Scientist: How does an antibody grip a site where leucine and methionine sit among polar and charged side chains, spread over helices and a C-terminal tail? The target is the ribonuclease P protein component from Campylobacterales.

Target sequence: MITLKSKKDFDIVYKSPKKWHNPYFILFFKENLKSSRIGFCVSKKVGNAVCRNFVKRRLRNLYRNSMSNLISGDMVLLAKSGLDKAPYSTLQSSYNHALMRLKLLQTG

Starting antibody Fv: VH: QVQLVQSGAEVKKPGASVKVSCKAFGYGSTFRANHWVRQAPGQGLEWVGWIFPMFQITNYAQKFQGRVTMTRDTSISTAYMELSRLRSDDTAVYYCARTIGGDKGGYIWGQGTMVTVSS VL: DIQMTQSPSSVSASVGDRVTIACRASESIGYRFNWYQQRPGKAPQLLIYAGSKLASGVPSRFSGSGSGTDFTLTINSLQPEDFATYYCQQQNNTDWTFGGGTKLEIK

Backbone model:
Amino acid sequence: MITLKSKKDFDIVYKSPKKWHNPYFILFFKENLKSSRIGFCVSKKVGNAVCRNFVKRRLRNLYRNSMSNLISGDMVLLAKSGLDKAPYSTLQSSYNHALMRLKLLQTG
Amino acid sequence: QVQLVQSGAEVKKPGASVKVSCKAFGYGSTFRANHWVRQAPGQGLEWVGWIFPMFQITNYAQKFQGRVTMTRDTSISTAYMELSRLRSDDTAVYYCARTIGGDKGGYIWGQGTMVTVSS
Amino acid sequence: DIQMTQSPSSVSASVGDRVTIACRASESIGYRFNWYQQRPGKAPQLLIYAGSKLASGVPSRFSGSGSGTDFTLTINSLQPEDFATYYCQQQNNTDWTFGGGTKLEIK
Repeated sequence: MITLKSKKDFDIVYKSPKKWHNPYFILFFKENLKSSRIGFCVSKKVGNAVCRNFVKRRLRNLYRNSMSNLISGDMVLLAKSGLDKAPYSTLQSSYNHALMRLKLLQTG
Repeated sequence: QVQLVQSGAEVKKPGASVKVSCKAFGYGSTFRANHWVRQAPGQGLEWVGWIFPMFQITNYAQKFQGRVTMTRDTSISTAYMELSRLRSDDTAVYYCARTIGGDKGGYIWGQGTMVTVSS
Repeated sequence: DIQMTQSPSSVSASVGDRVTIACRASESIGYRFNWYQQRPGKAPQLLIYAGSKLASGVPSRFSGSGSGTDFTLTINSLQPEDFATYYCQQQNNTDWTFGGGTKLEIK
């Protein structure tokens, strides 16, 4: 798992037209044929440090389990308040739906 | 090495439903996307949709939305396509297809299932 | 929806001839493009993948070229067993689209 490191890298992904909102997070994706990287954005509005670490761990797990089936590119997962209270199965379903809507899965 | 075997031919009346099966044989148990494609007699190939069992999602061609359901039984390595409210223009051979795997970029196809819809 | 326009719809040629079949995508699809051969009563069989790569067991008289929107299949020195229908296919996104097919008749 390779992470986005610079503000510039995040800004490039944020400008992509491939983005999907749900109640728990926003998924941004920028196709990149040379590499696949992940960024997590969990602001202080989400909660205290313990809450933010928990939320980041949940988002990391969603990405990790899918990453071998994604088209090549950079993703940002931006957490919304309340993500920490949702059932994980609901987050998984919401994440899978975003992958389908944005056409991020390698089907073949 | 990997082989896809489909269920046998079916004859149906207009308004009925049909469920076609596609069983994978061979080494390896990875279930990636299964595609379904049909071919009416004397016509070209028409994509119906796919199921991606790992993510529990499906994607259907707009023409089939509301009439097709794709499912899977992982315990027997079998994918299913069900088409409802059949009409005579659904008469076709229905194929399942799966990726060959990573580096080849192509698909393994089942032998096809003839579905005939007639009154 | 990516539309695939295949031409010609049919061709008649002699053994030994060179035949070229064209396929055009309505938008750029890079190299996520295949050619299939279908004999009567059989499932399609992969000939060319990734625009230009020969599938296993395919004779070298078959070749594919092109990228982006314009792709060709060439059969050099046509053989009697090449009588079949040929289809192009895109897989640039999760959806598939096929060309209308080209029926090759050998005389």

Colleague: Every structure and binding effect here comes from a model's assessment of the interface, not from measurement. Numbering is sequential along each chain. Initially, heavy-chain CDR-H2 lies against the target's helices and tail, while CDR-H1, CDR-H3 and light-chain CDR-L3 also meet the tail.

Scientist: Heavy-chain Ile57 rests against target Met100 and Leu105. What does p.Ile57Val do?

Colleague: It far outperforms the starting design in silico and becomes the template, the design that further substitutions build on. Val57 touches target Asn96 and Met100. Elsewhere, heavy-chain His35 gains a hydrogen bond to target Thr107, heavy-chain Trp50 reaches target Met100, and light-chain Asp95 forms a salt bridge with target Lys103. The shorter side chain may let the whole interface settle differently.

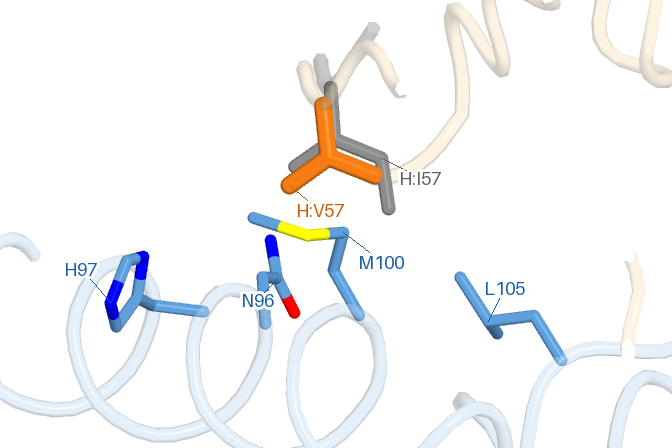
Heavy-chain p.Ile57Val, with the old side chain gray, the new one orange, and target Asn96, His97, Met100 and Leu105 blue. Dashes in these pictures mark polar contacts in a single prediction; a bond that most other predictions lack is treated as absent in the text.

Scientist: Light-chain Gln91 hydrogen-bonds to the backbone of target Gly108. What about p.Gln91Tyr?

Colleague: It is computed to be about neutral, so the template stays. Tyrosine leans on Gly108 instead, and heavy-chain His35 loses a hydrogen bond to target Thr107. Packing may offset the lost polar contacts.

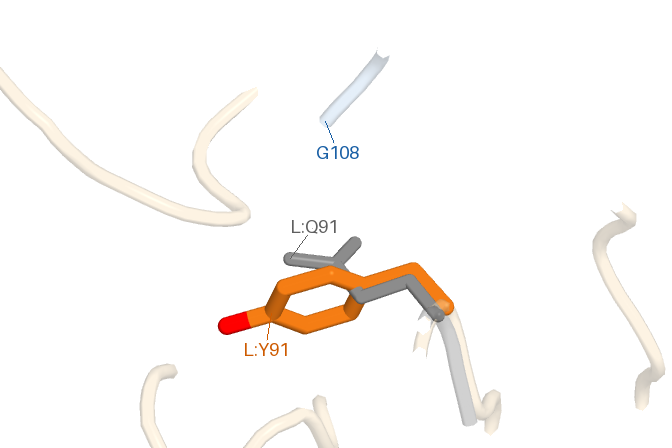
Light-chain p.Gln91Tyr beside target Gly108.

Scientist: Heavy-chain Met54 only grazes target Asn65 and Asn69. How does p.Met54Lys fare?

Colleague: This substitution is computed to be favorable and joins Val57 in the template. Lysine hydrogen-bonds to Asn69 and the backbone of Asn65, although heavy-chain Arg32 loses its bond to target Asn69. An amine probably suits this polar patch better than a thioether, which cannot donate hydrogen bonds.

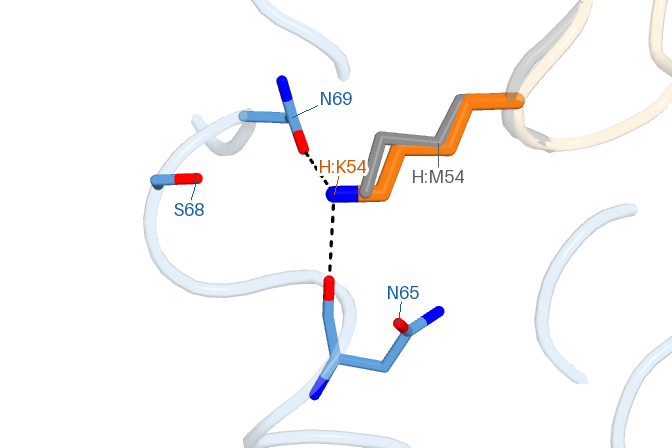
Heavy-chain p.Met54Lys with target Asn65, Ser68 and Asn69.

Scientist: And heavy-chain p.Gly102Val, in CDR-H3, where glycine has no consistent target contact?

Colleague: The prediction hardly moves, and glycine stays. Valine just brushes target Gly108, while light-chain Asn93 loses contact with target Lys103. The added bulk seems to find little to hold.

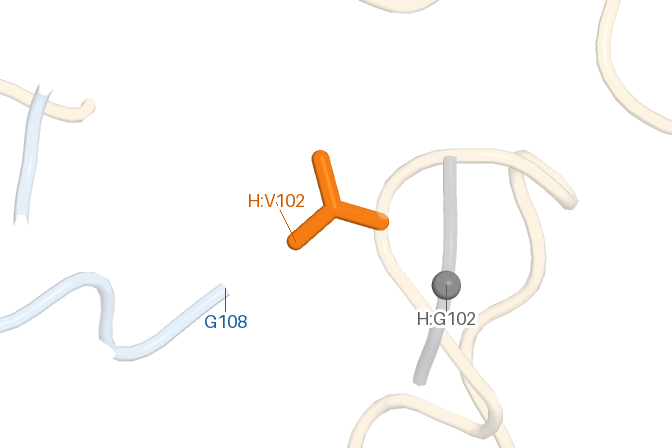
Heavy-chain p.Gly102Val near target Gly108, with the old binder overlaid on the new pose.

Scientist: Heavy-chain Thr99 sits against target Gly108. What happens with p.Thr99Arg?

Colleague: The mutant underperforms the template in silico. Arginine hydrogen-bonds to the Gly108 backbone, but heavy-chain His35 loses a bond to target Thr107, and light-chain Thr94 leaves target Leu105. Accommodating the long side chain may disturb the tail more than the new bond repays.

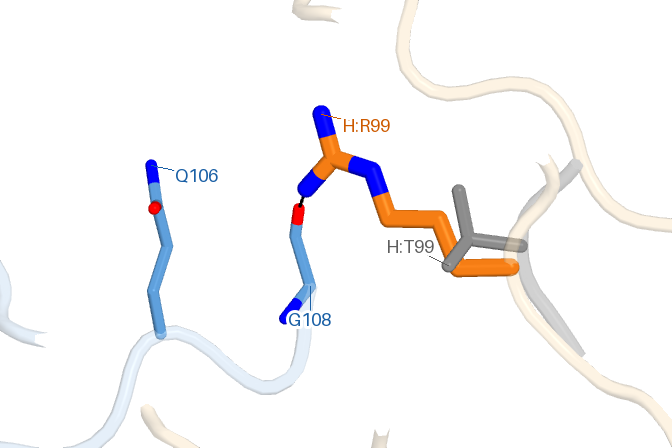
Heavy-chain p.Thr99Arg with target Gln106 and Gly108.

Scientist: Heavy-chain Phe52 contacts target Asn69, Leu105 and Thr107. How does p.Phe52Met compare?

Colleague: It is computed to be strongly unfavorable. Methionine keeps only Leu105. Heavy-chain His35 loses its hydrogen bonds to the side chain and backbone of target Thr107, and light-chain Thr94 loses target Leu105. A flexible chain apparently cannot support the tail as the flat ring does.

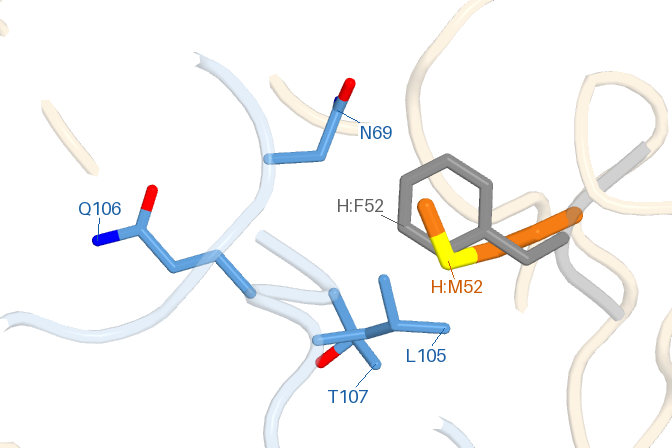
Heavy-chain p.Phe52Met with target Asn69, Leu105, Gln106 and Thr107.

Scientist: In the current template, light-chain Gln91 merely skims target Gly108. What does p.Gln91Tyr do in this setting?

Colleague: It comes out roughly level in silico and is not kept. Tyrosine finds no lasting target contact, and the antibody loses a heavy-chain His35 bond to target Thr107 and light-chain Thr94 packing against target Leu105. The contacts don't explain why this costs so little, but those losses alone evidently cannot account for the heavy-chain Arg99 result.

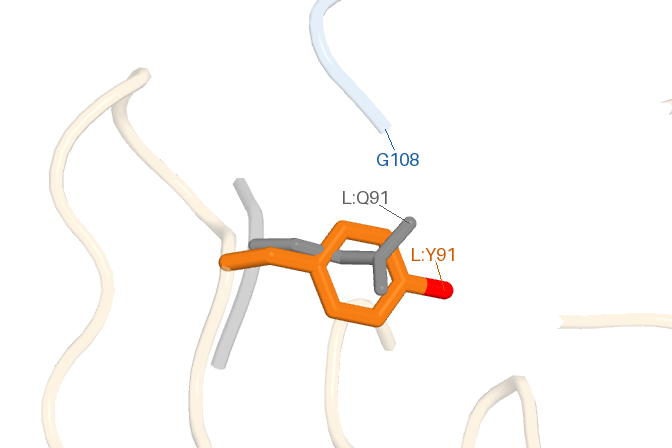
Light-chain p.Gln91Tyr, shown with target Gly108.

Scientist: Light-chain Arg32, in CDR-L1, forms a salt bridge with target Glu31. What about p.Arg32Trp?

Colleague: In silico it underperforms by a wide margin. The mutant cannot be placed reliably on the target, so its contacts are unknown. Losing the charge pair is a plausible cause, and the bulky indole may contribute.

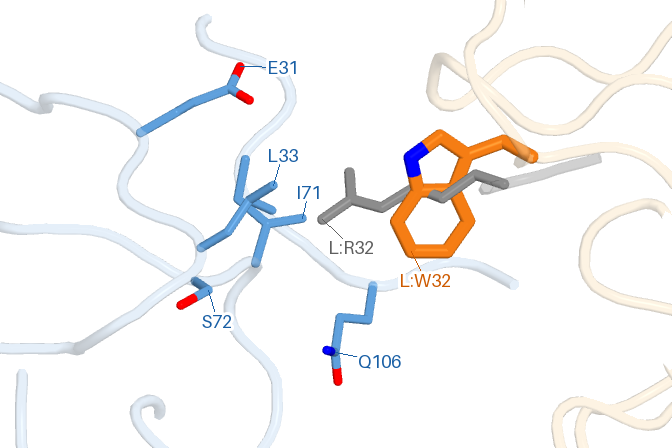
Light-chain p.Arg32Trp with target Glu31, Leu33, Ile71, Ser72 and Gln106.

Scientist: Heavy-chain Thr58 has only glancing contact with target Met100. How does p.Thr58Asp do?

Colleague: The computed effect is negligible, and threonine remains. Aspartate touches Met100 just as lightly, so the position is probably too peripheral for the charge to matter.

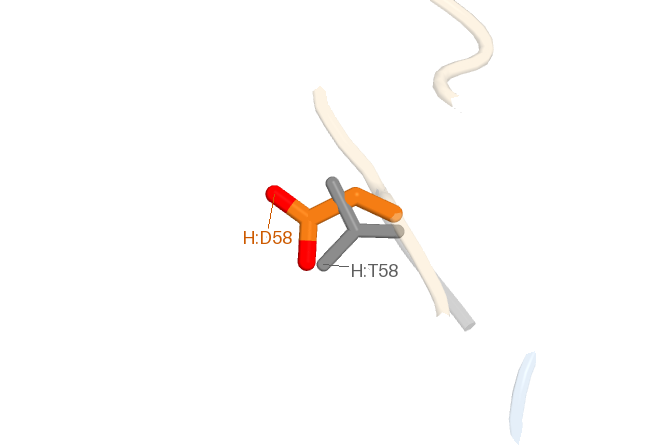
Heavy-chain p.Thr58Asp, with no target residue near enough to draw.

Scientist: Back at heavy-chain Phe52, against target Asn69, Leu105 and Thr107, what does p.Phe52Trp give?

Colleague: A mutant that is computed to be unfavorable. Tryptophan retains those contacts and adds target Gln106, yet heavy-chain His35 loses a bond to target Thr107. The larger ring probably preserves the aromatic packing that methionine lacks, while fitting less comfortably than phenylalanine.

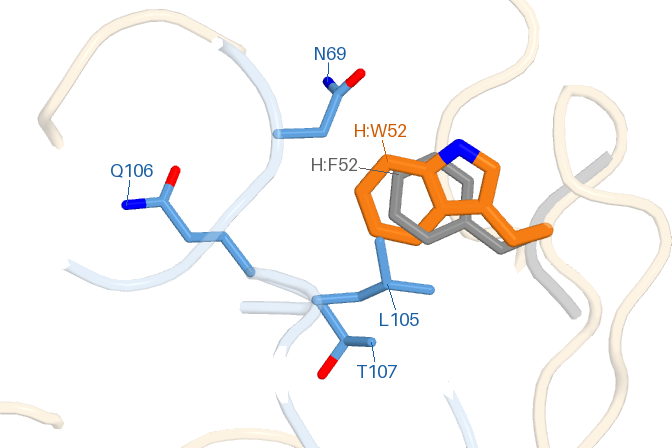
Heavy-chain p.Phe52Trp with target Asn69, Leu105, Gln106 and Thr107.

Scientist: Heavy-chain Ala33, in CDR-H1, lies against target Thr107. And p.Ala33Pro?

Colleague: It about matches the template in silico, so alanine stays. Proline makes the same contact, suggesting that either compact nonpolar residue fits.

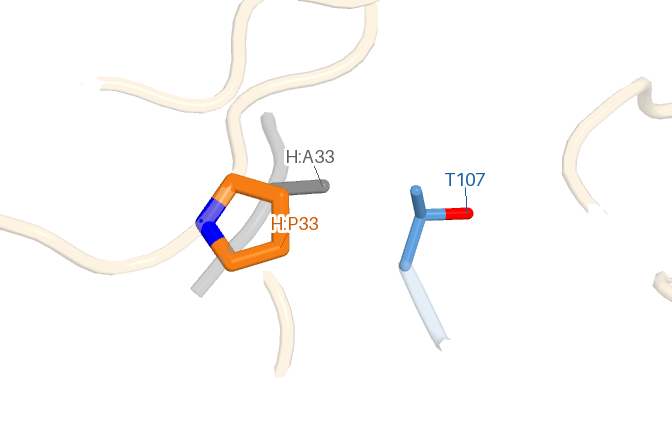
Heavy-chain p.Ala33Pro beside target Thr107.

Scientist: Heavy-chain Phe55 nestles among target Ser66, Asn69, Asn96, Leu99 and Leu105, and its backbone hydrogen-bonds to Asn96. What follows from p.Phe55Asp?

Colleague: That substitution is computed to be highly unfavorable, and no trustworthy binding arrangement emerges. Aspartate would remove a broad packing surface and put a charge beside leucines, where shedding its water is likely costly.

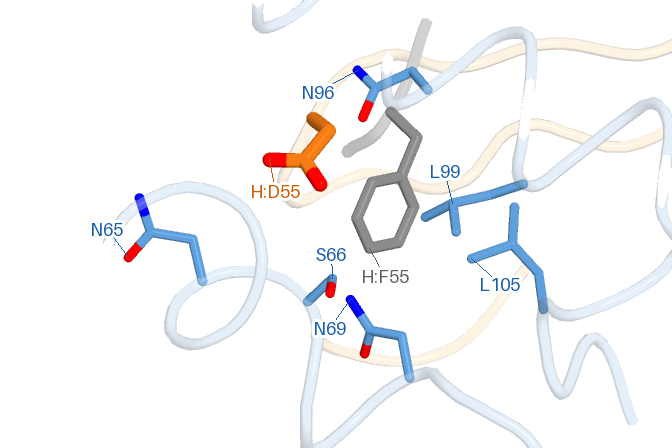
Heavy-chain p.Phe55Asp with target Asn65, Ser66, Asn69, Asn96, Leu99 and Leu105.

Scientist: What about heavy-chain p.Phe52Ser, replacing the ring that meets target Asn69, Leu105 and Thr107?

Colleague: The mutant greatly underperforms in silico, with a placement too uncertain to read contacts from. Serine is presumably too small and polar to fill the space. Together with methionine and tryptophan, it suggests that both ring shape and size matter here.

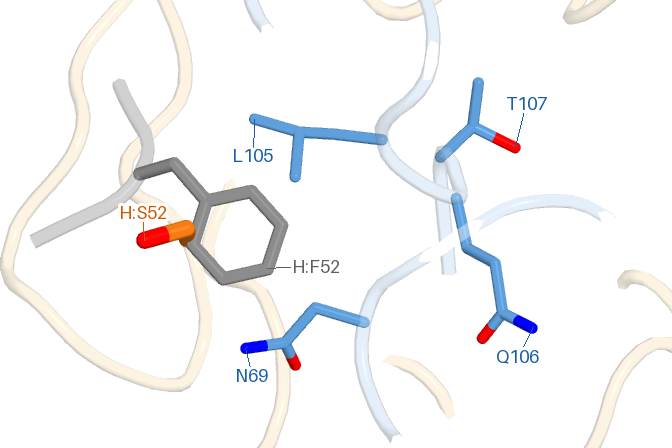
Heavy-chain p.Phe52Ser with target Asn69, Leu105, Gln106 and Thr107.

Scientist: Light-chain Asp95 has that salt bridge to target Lys103. How does p.Asp95Gln fare?

Colleague: It is computed to be unfavorable. Glutamine makes no stable target contact. Light-chain Gln91 gains packing and a hydrogen bond at target Gly108, but light-chain Arg32 loses its bridge to target Glu31, heavy-chain Trp50 leaves target Met100, and heavy-chain His35 drops a bond to target Thr107. The aspartate's charge may help align the wider interface.

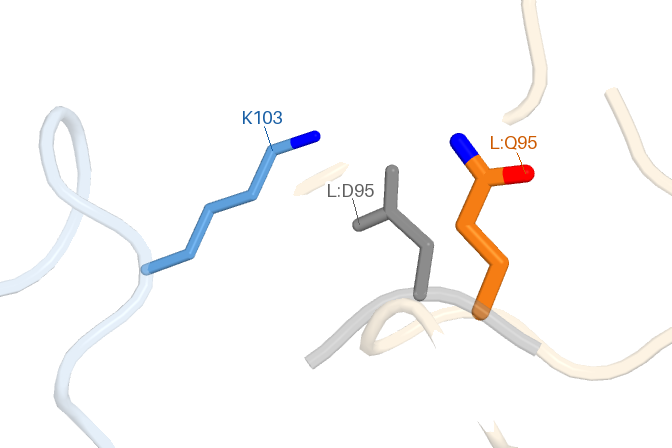
Light-chain p.Asp95Gln with target Lys103.

Scientist: And light-chain p.Arg32Leu, at the arginine paired with target Glu31?

Colleague: It underperforms the template sharply in silico. Leucine has no persistent target contact. Light-chain Thr94 loses its packing against target Leu105 and its backbone bond to target Thr107, and heavy-chain His35 also loses a bond to that threonine. Since leucine and tryptophan both fare poorly, the missing positive charge is the likeliest shared cause.

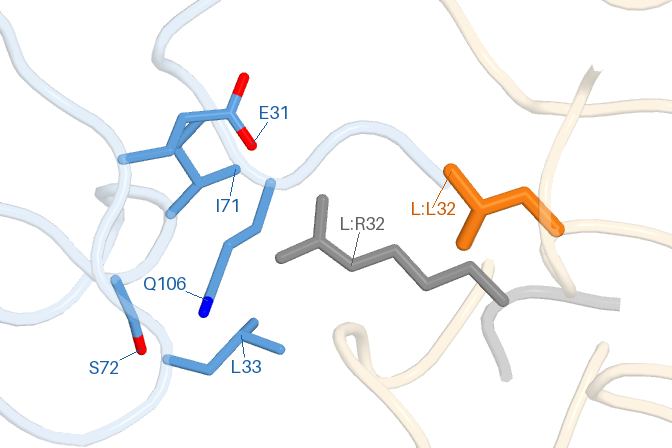
Light-chain p.Arg32Leu with target Glu31, Leu33, Ile71, Ser72 and Gln106.

Scientist: Which design comes out best overall?

Colleague: Heavy-chain p.Met54Lys/p.Ile57Val, with the light chain unchanged. It far outperforms the starting design in silico, and its interface is predicted with moderate confidence.

Its sequence: VH: QVQLVQSGAEVKKPGASVKVSCKAFGYGSTFRANHWVRQAPGQGLEWVGWIFPKFQVTNYAQKFQGRVTMTRDTSISTAYMELSRLRSDDTAVYYCARTIGGDKGGYIWGQGTMVTVSS VL: DIQMTQSPSSVSASVGDRVTIACRASESIGYRFNWYQQRPGKAPQLLIYAGSKLASGVPSRFSGSGSGTDFTLTINSLQPEDFATYYCQQQNNTDWTFGGGTKLEIK

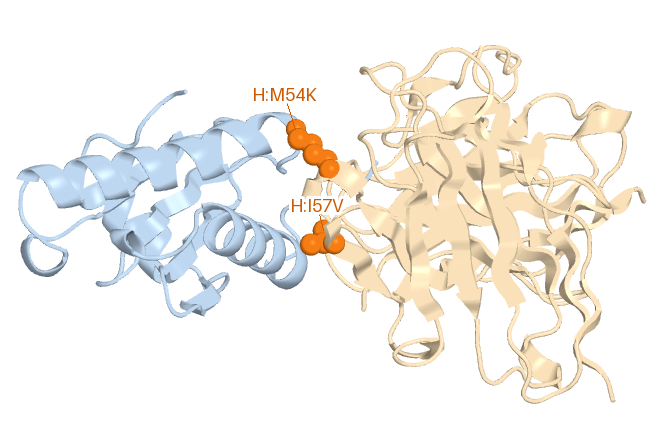
The whole complex, with the target pale blue, the antibody pale orange, and the side chains from heavy-chain p.Met54Lys/p.Ile57Val as orange spheres.

Scientist: So what does this target want from a binder?

Colleague: The predictions favor an aromatic core of heavy-chain Trp50, Phe52 and Phe55 over target Leu99, Met100, Leu105 and Thr107. Beside it, they prefer the smaller valine at heavy-chain position 57 and a hydrogen-bond donor, lysine, at 54, facing target Asn65 and Asn69. Heavy-chain His35 and light-chain Thr94 hold the tail at target Thr107. Complementary charges complete the modelled grip: light-chain Arg32 against target Glu31, and light-chain Asp95 against target Lys103.

They disfavor neutralizing either charge, resizing or removing the ring of heavy-chain Phe52, and placing aspartate at heavy-chain 55 or arginine at heavy-chain 99. The substitutions tried at heavy-chain 33, 58 and 102 and light-chain 91 appear tolerated but bring no predicted gain.